# A nanobody against a DUF4166 protein

Our target is a DUF4166 domain-containing protein from Spartinivicinus, and the sequence here may be just one domain of it.

Target sequence: MHKNILHKHLGESFKNLPPLLQQAHSGDIHLHGSVVVKRGNLLANLIANIIKMPPANSNCNLDVYGSHNEDVMKWQRHFENHVMESTFRLQGDYLTESLGPINLLLKLSIINNKLIYNVEQSSIFGITIPKPFQPKLTAFEMEYNGLYRFHVSINLPIIGLLIGYNGDLHIT

The site lies mostly on strands, taking in D28 to H30, Y65 to H68, V72, K74, Q76 and H78, with G27, N69, N81 and T172 in loops. Facing it is a nanobody of 113 residues.

Starting nanobody: QVQLVESGGGLVQPGRSLRLSCAASGYDLSNSFVAWYRQAPGKQRELVASILRNGRTNYADSVKGRFTISRDNGKNTVYLQMNSLKPEDTAVYYCNVFVDDYWGQGTQVTVSS

A model of the two together, with the target as the first chain:
């Protein structure tokens, strides 16, 4: 029996996820709902545009198409007409995430029924960002009233909020 | 070696139909998330339709009700039936295996009077 990438990364702890989150991270999935996308100040906005982050939108339709194999998974997020695609690969005890020019080294954990994305290292355009300049990423998923609830917030040193997005999605 | 080969494109008049095929060798499409994309000149590539491993399908709003994606596991082939074609459907259509990121070479569809 082959385990998918997230099951391999989390090991036996995968079974501790709420059933909805296990479902969202198994096989092929489609999530749909309304989300809020927030952008930061003028300088942060310029950076977000360069790296192709979705525009600010207080009531954005989001469709997520995901597929999970043994050693790779892909999540393609359609913030209406803006597409943001992440490819995750298993690398030893870590996951890597590729999102356009951005590469993340991740270690996921489960705390209080939330799936937490812990960023160990960030790289941009193939260059590892030195620690004092690393962005602060807060990202988690949870089950709320039968819905897939998520939160992502990225803050840059000194500049502040780059982008935040959150919402509740239905598995369809 | 994995190959995806699209076929079935061509020049057609508005309102007519075409059926695109994506045949695979070296890869099993029967248990795969397969998608059709299209790219018109000067535009970004866009998702048109997808079929999940469990058989569920998804469509872009612009083609919903007119296009149908389907799979023939016996022939290791995925199809895109395109009905009621419009000039704005003119594009190169690509078959893609979603997770493993395999792409075909594309097939041209031109809808013109």
């Amino acid at each position: 029996m082959h385990k998918n990438i997230l099951h391999k990364h989390l090991g036996e702890s995968f079974k501790n996820l709420p059933p909805l989150l296990q479902q969202a991270h198994s096989g092929d999935i489609h999530l749909h709902g309304s989300v809020v996308v927030k952008r930061g100040n003028l300088l942060a906005n310029l950076i977000a545009n360069i790296i192709k982050m979705p525009p600010a939108n207080s009531n954005c339709n989001l469709d997520v198409y995901g597929s999970h194999n043994e050693d790779v998974m892909k999540w393609q997020r359609h913030f209406e007409n803006h597409v943001m695609e992440s490819t995750f690969r298993l690398q030893g005890d870590y996951l890597t995430e590729s999102l356009g020019p951005i590469n993340l080294l991740l270690k996921l954990s489960i705390i209080n029924n939330k799936l937490i994305y812990n960023v160990e290292q960030s790289s941009i355009f193939g260059i590892t960002i030195p620690k004092p300049f690393q962005p602060k990423l807060t990202a988690f998923e949870m089950e709320y009233n039968g819905l897939y609830r998520f939160h992502v917030s990225i803050n840059l040193p000194i500049i502040g909020l780059l982008i935040g997005y959150n919402g509740d999605l239905h598995i369809t | 070696q994995v190959q995806l080969v699209e076929s079935g494109g061509g020049l057609v008049q508005p309102g007519r139909s075409l059926r695109l095929s994506c045949a695979a060798s070296g890869y099993d499409l029967s248990n795969s998330f397969v998608a059709w994309y299209r790219q018109a000149p000067g535009k970004q590539r866009e998702l048109v339709a997808s079929i999940l491993r469990n058989g569920r399908t998804n469509y872009a709003d612009s083609v919903k009700g007119r296009f149908t994606i389907s799979r023939d596991n016996g022939k290791n082939t995925v199809y895109l039936q395109m009905n009621s074609l419009k000039p704005e459907d003119t594009a190169v259509y690509y078959c893609n295996v979603f997770v493993d990121d395999y792409w075909g070479q594309g097939t041209q569809v031109t809808v013109s009077s």

Numbering runs sequentially along each chain, without an antibody scheme. Every structure and every effect on binding comes from computation, and none from experiment. We compare each candidate with the parent sequence, the best design up to that point, and all swaps are in the binder.

## CDR2 and target D28

We begin with R to N at position 53, and the candidate ranks far worse. In the parent, this CDR2 arginine lies against target G27 and D28, forms a salt bridge with D28, and hydrogen bonds to S67, N69 and the backbone of H68. With asparagine, the nanobody cannot be placed reliably. A short, neutral side chain probably lacks the reach and charge to tie these residues together.

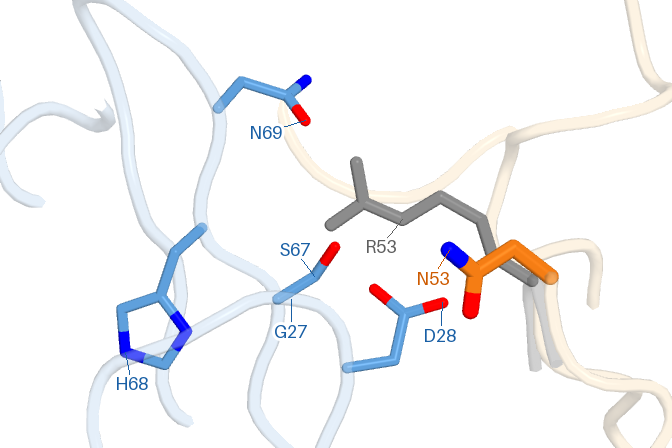
R to N at position 53, overlaid on the parent's pose near target D28, S67 and N69, with the old side chain gray, the new one orange and target residues blue. Here and below, any dashes link polar atoms that lie close in one sampled model; some don't hold up in repeat predictions, and the text doesn't count them.

Next come L to K at position 52 and R to Q at position 53. Together they rank far worse, leaving the binding pose uncertain. The parent's L52 rests against target D28, so a lysine might seem able to replace the charge lost next door. There is no sign of such a rescue, though we cannot divide the blame between the swaps.

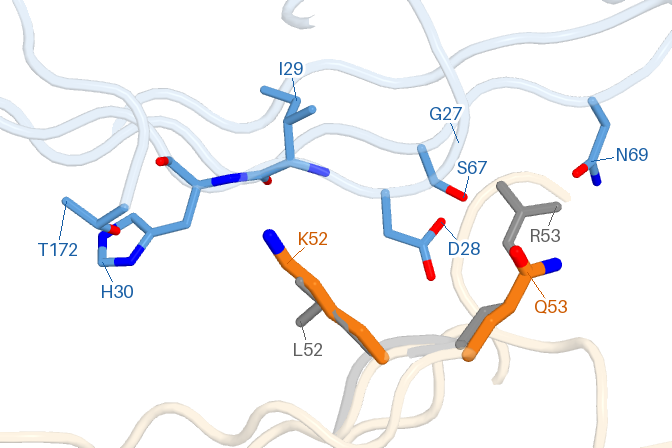
L to K at position 52 and R to Q at position 53, overlaid on the parent's pose near target D28, I29, H30 and S67.

## Around target Y65

Now take N to Y at position 58, in CDR2, with F to Y at position 98, in CDR3. This candidate ranks far worse, and no dependable complex emerges. The parent's N58 hydrogen bonds to target H30 and leans on Y65. Its F98 nestles against Y65, G66, S67, K74 and Q76, with a backbone hydrogen bond to K74. Added bulk at 58 or a poorly accommodated hydroxyl at 98 could be responsible.

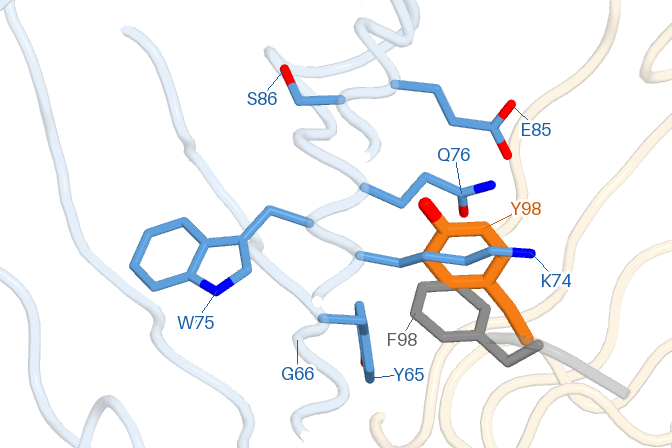
F to Y at position 98, with target Y65, G66, K74 and Q76.

What about F to W at position 98 alone? It ranks far worse, with no trustworthy pose. Glycine has no side chain, so target G66 plausibly leaves a shallow hollow that fits a phenyl ring. Tryptophan stays aromatic but may be too wide for it.

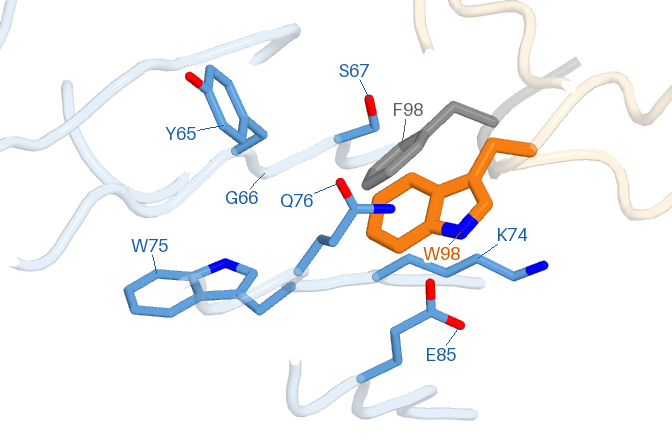
F to W at position 98, with target Y65, G66, K74 and Q76.

## Along CDR2 and CDR3

With N to D at position 54, the candidate ranks better. Neither side chain keeps a lasting contact with the target, but nearby binder R56 gains a hydrogen bond to the backbone of target D28. The new negative charge may help organize this arginine-bearing loop, although the contacts do not establish that. D54 joins the parent sequence.

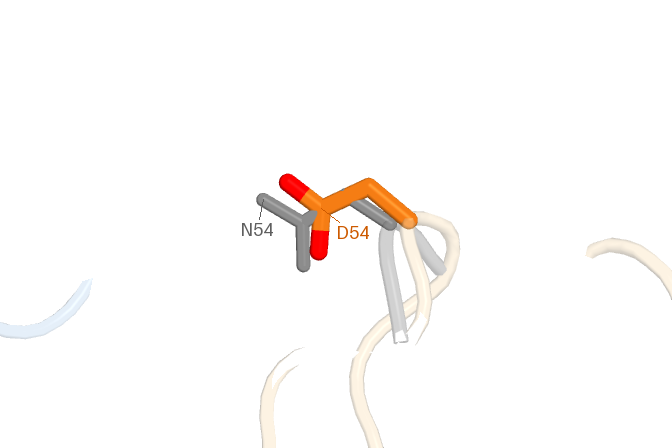
N to D at position 54, with no target residue close enough to draw.

The next candidate pairs N to S at position 58 with D to Y at position 100, and ranks far worse. Its placement on the target is unresolved. Serine may be too short to reach target H30 and Y65 as asparagine does. Meanwhile, the parent's D100 in CDR3 only grazes target N69 and V72, and a large ring could crowd that edge.

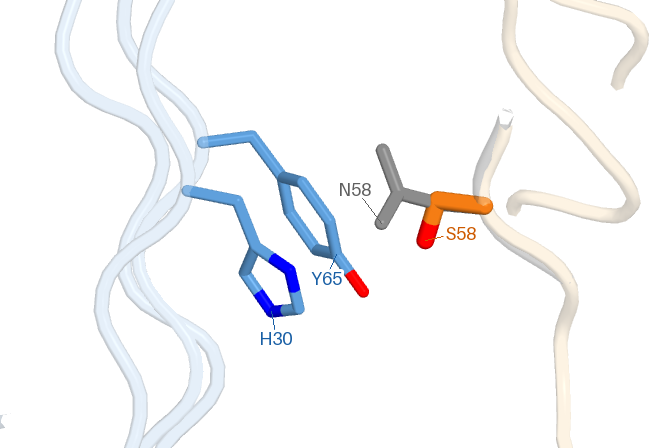
N to S at position 58, overlaid on the parent's pose near target H30 and Y65.

Swapping V to E at position 99 ranks far worse. This CDR3 valine sits against target S67, N69 and V72, and with glutamate we get no reliable pose. Target K74 is nearby, but its charge probably cannot repay the cost of shielding a carboxylate from water where a compact nonpolar group fits.

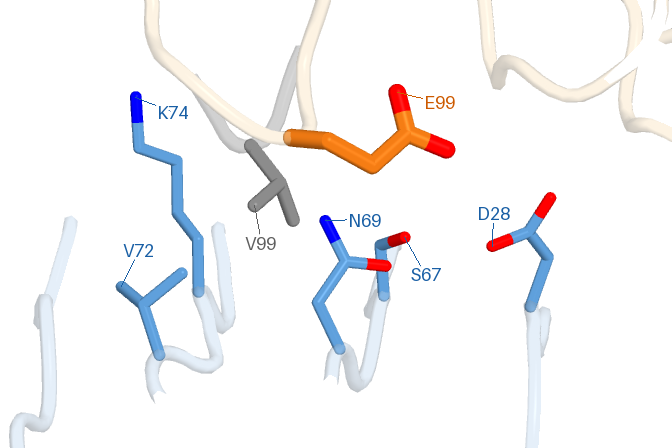
V to E at position 99, overlaid on the parent's pose near target S67, N69, V72 and K74.

## The neighbours at 52 and 53

We try L to Y at position 52, which ranks far worse. Leucine touches target D28, whereas the tyrosine candidate has no convincing pose to inspect. Something about tyrosine's shape or polarity appears to suit this spot poorly, but the contacts cannot say what.

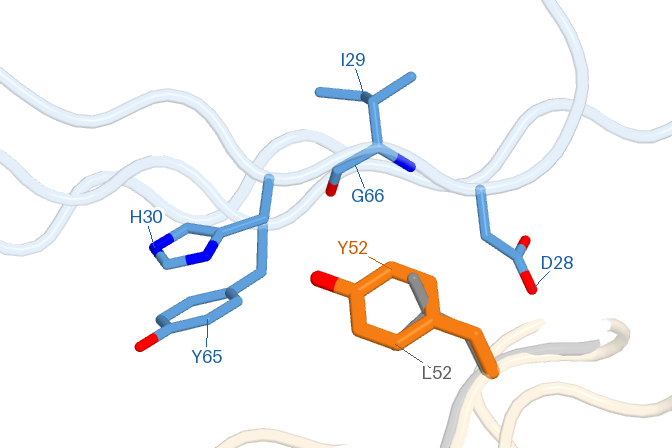
L to Y at position 52, overlaid on the parent's pose near target D28, I29, H30 and Y65.

For R to H at position 53, the ranking is far worse and the pose doubtful. Histidine can donate hydrogen bonds, but it is short and mostly uncharged at neutral pH. It is unlikely to pair with target D28 while also reaching H68 and N69.

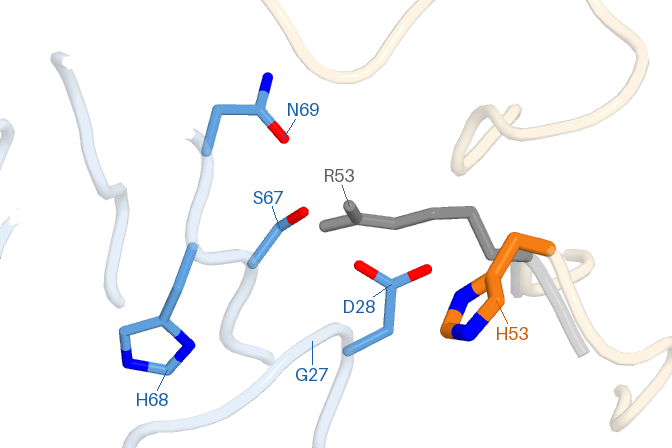
R to H at position 53, overlaid on the parent's pose near target D28, H68 and N69.

Combining R to L at position 53 with N to R at position 58 ranks far worse, again without a settled complex. Leucine can make neither the salt bridge to target D28 nor arginine's side-chain hydrogen bonds. The new arginine, at a position facing target H30 and Y65, evidently does not compensate and may do harm of its own.

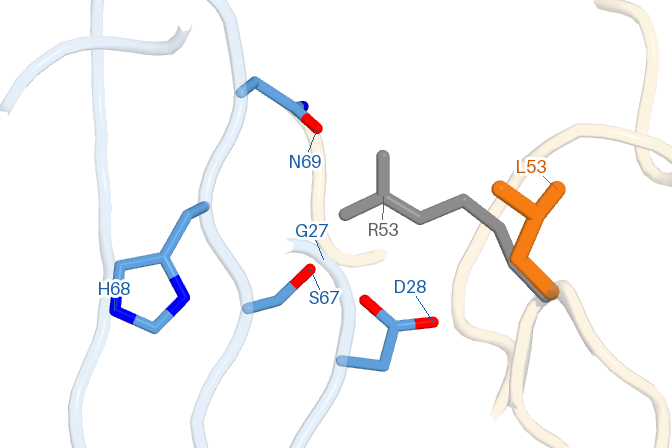
R to L at position 53, overlaid on the parent's pose near target D28, S67 and N69.

## The patch at target V72

Here is V to Y at position 99, and it ranks far worse. Valine's fit against target S67, N69 and V72 gives way to an uncertain pose. Tyrosine carries no charge, so its failure alongside glutamate's suggests that size or shape matters here.

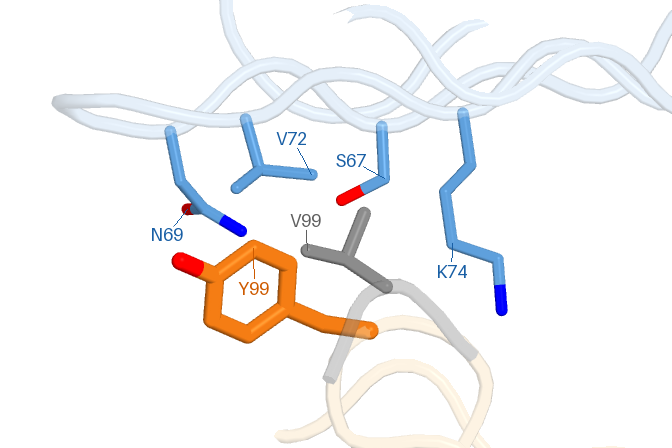
V to Y at position 99, with target S67, N69, V72 and K74.

N to V at position 58 together with V to D at position 99 ranks far worse, and the nanobody finds no clear seat. Valine cannot offer the hydrogen bond to target H30, while aspartate brings charge to a position beside target V72. Position 58 has changed only in pairs, so its own tolerance remains unknown.

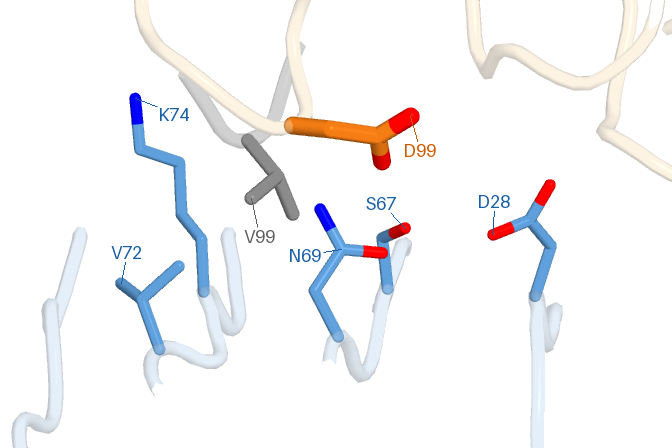
V to D at position 99, overlaid on the parent's pose near target S67, N69, V72 and K74.

## The strand from target D28 to H30

Now consider L to F at position 52. This candidate ranks far better. Where leucine meets only target D28, phenylalanine lies along D28, I29 and H30, and binder F33 picks up contact with target S67. Binder N58 loses its hydrogen bond to H30, so that bond appears dispensable here.

A flat ring probably covers this strand more fully than leucine can. Tyrosine differs only by a hydroxyl, which suggests that the ring's tip has no room or no partner for one. We carry F52 forward alongside D54.

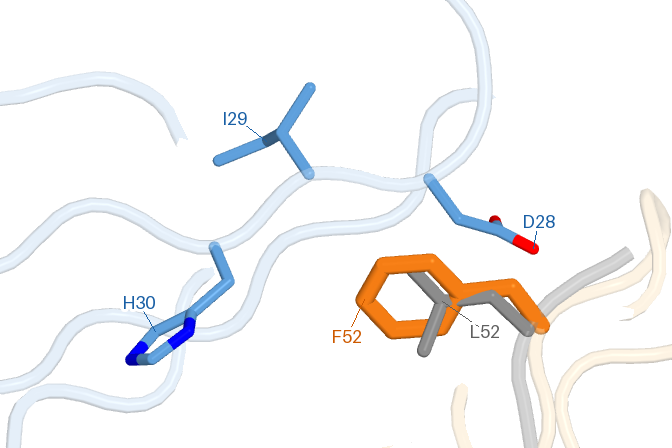
L to F at position 52, with target D28, I29 and H30.

## CDR1 and CDR3 across the sheet

Moving to CDR1, F to T at position 33 ranks far worse. The parent's ring touches target D28, Y65 and S67. Threonine makes a hydrogen bond to D28 but gives up that packing, and the new bond apparently cannot make up for the space left empty.

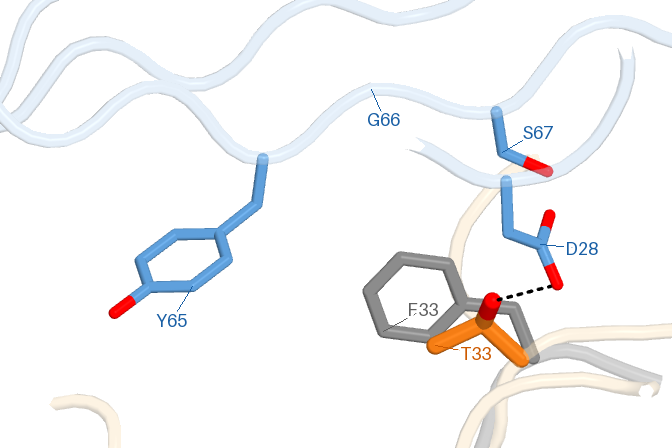
F to T at position 33, with target D28, Y65 and S67.

The candidate with F to V at position 98 ranks far worse and lacks a credible pose. Valine is nonpolar but probably too small to span target Y65, G66, S67, K74 and Q76. With tryptophan also failing, this site seems to select for phenylalanine's particular shape.

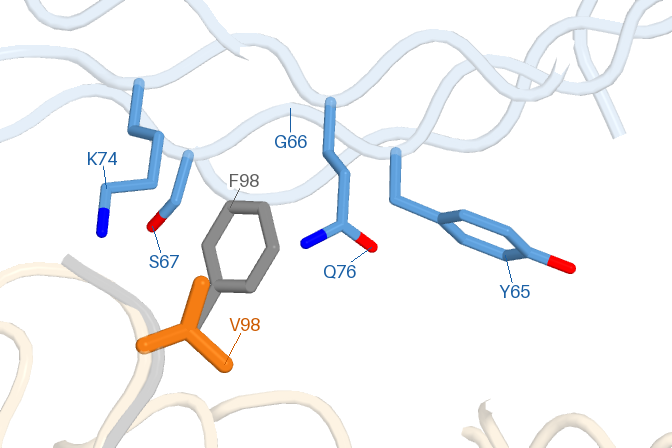
F to V at position 98, overlaid on the parent's pose near target Y65, G66, K74 and Q76.

Then we have F to H at position 33 with D to N at position 101, a pair that ranks better. Histidine keeps a ring against target D28 and hydrogen bonds to S67, while the contact with Y65 drops away and binder R53 loses its own bond to S67. In CDR3, D101 has a salt bridge with target K74 but sits near the like charge of target E85. Asparagine gives up both the attraction and the repulsion, merely brushing K74. Either swap could account for the gain, and both are kept.

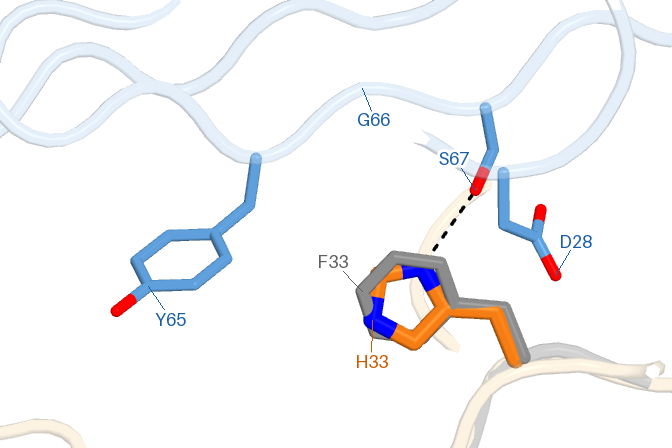
F to H at position 33, with target D28, Y65 and S67.

## The whole interface

That candidate is the best overall, carrying H33, F52, D54 and N101. It ranks far better than the starting nanobody, and its interface is predicted with confidence.

Final nanobody: QVQLVESGGGLVQPGRSLRLSCAASGYDLSNSHVAWYRQAPGKQRELVASIFRDGRTNYADSVKGRFTISRDNGKNTVYLQMNSLKPEDTAVYYCNVFVDNYWGQGTQVTVSS

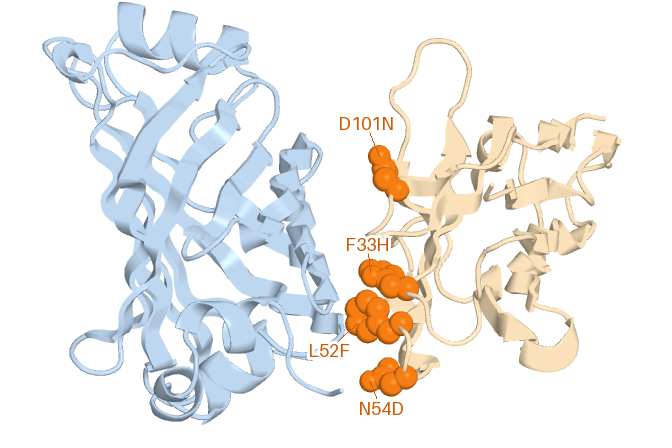
The final complex, with the target pale blue, the binder pale orange and the side chains that differ from the start as orange spheres.

So what does this target want? The predictions favor arginine at binder position 53, bridging target D28 to H68 and N69, and phenylalanine at 52, covering D28 to H30. In CDR3 they favor phenylalanine at 98 over target G66 and compact, nonpolar valine at 99 beside V72. Position 33 seems to need a ring, with histidine favored when paired with neutral N101, and aspartate at 54 appears to help indirectly.

Around that core, binder R56 bonds to the backbones of target D28 and T172, and N58 rests on Y65. From the framework, Y37 bonds to target Q76 and L47 meets Y65 and H78. Of these supporting residues, only N58 is ever swapped, and never alone.

The predictions argue against shorter, uncharged residues at 53, tyrosine at 52, threonine at 33, a larger or smaller side chain at 98, and acidic or bulky groups at 99. They favor rings that closely fit this strand surface, beside a long, positively charged side chain anchored at target D28.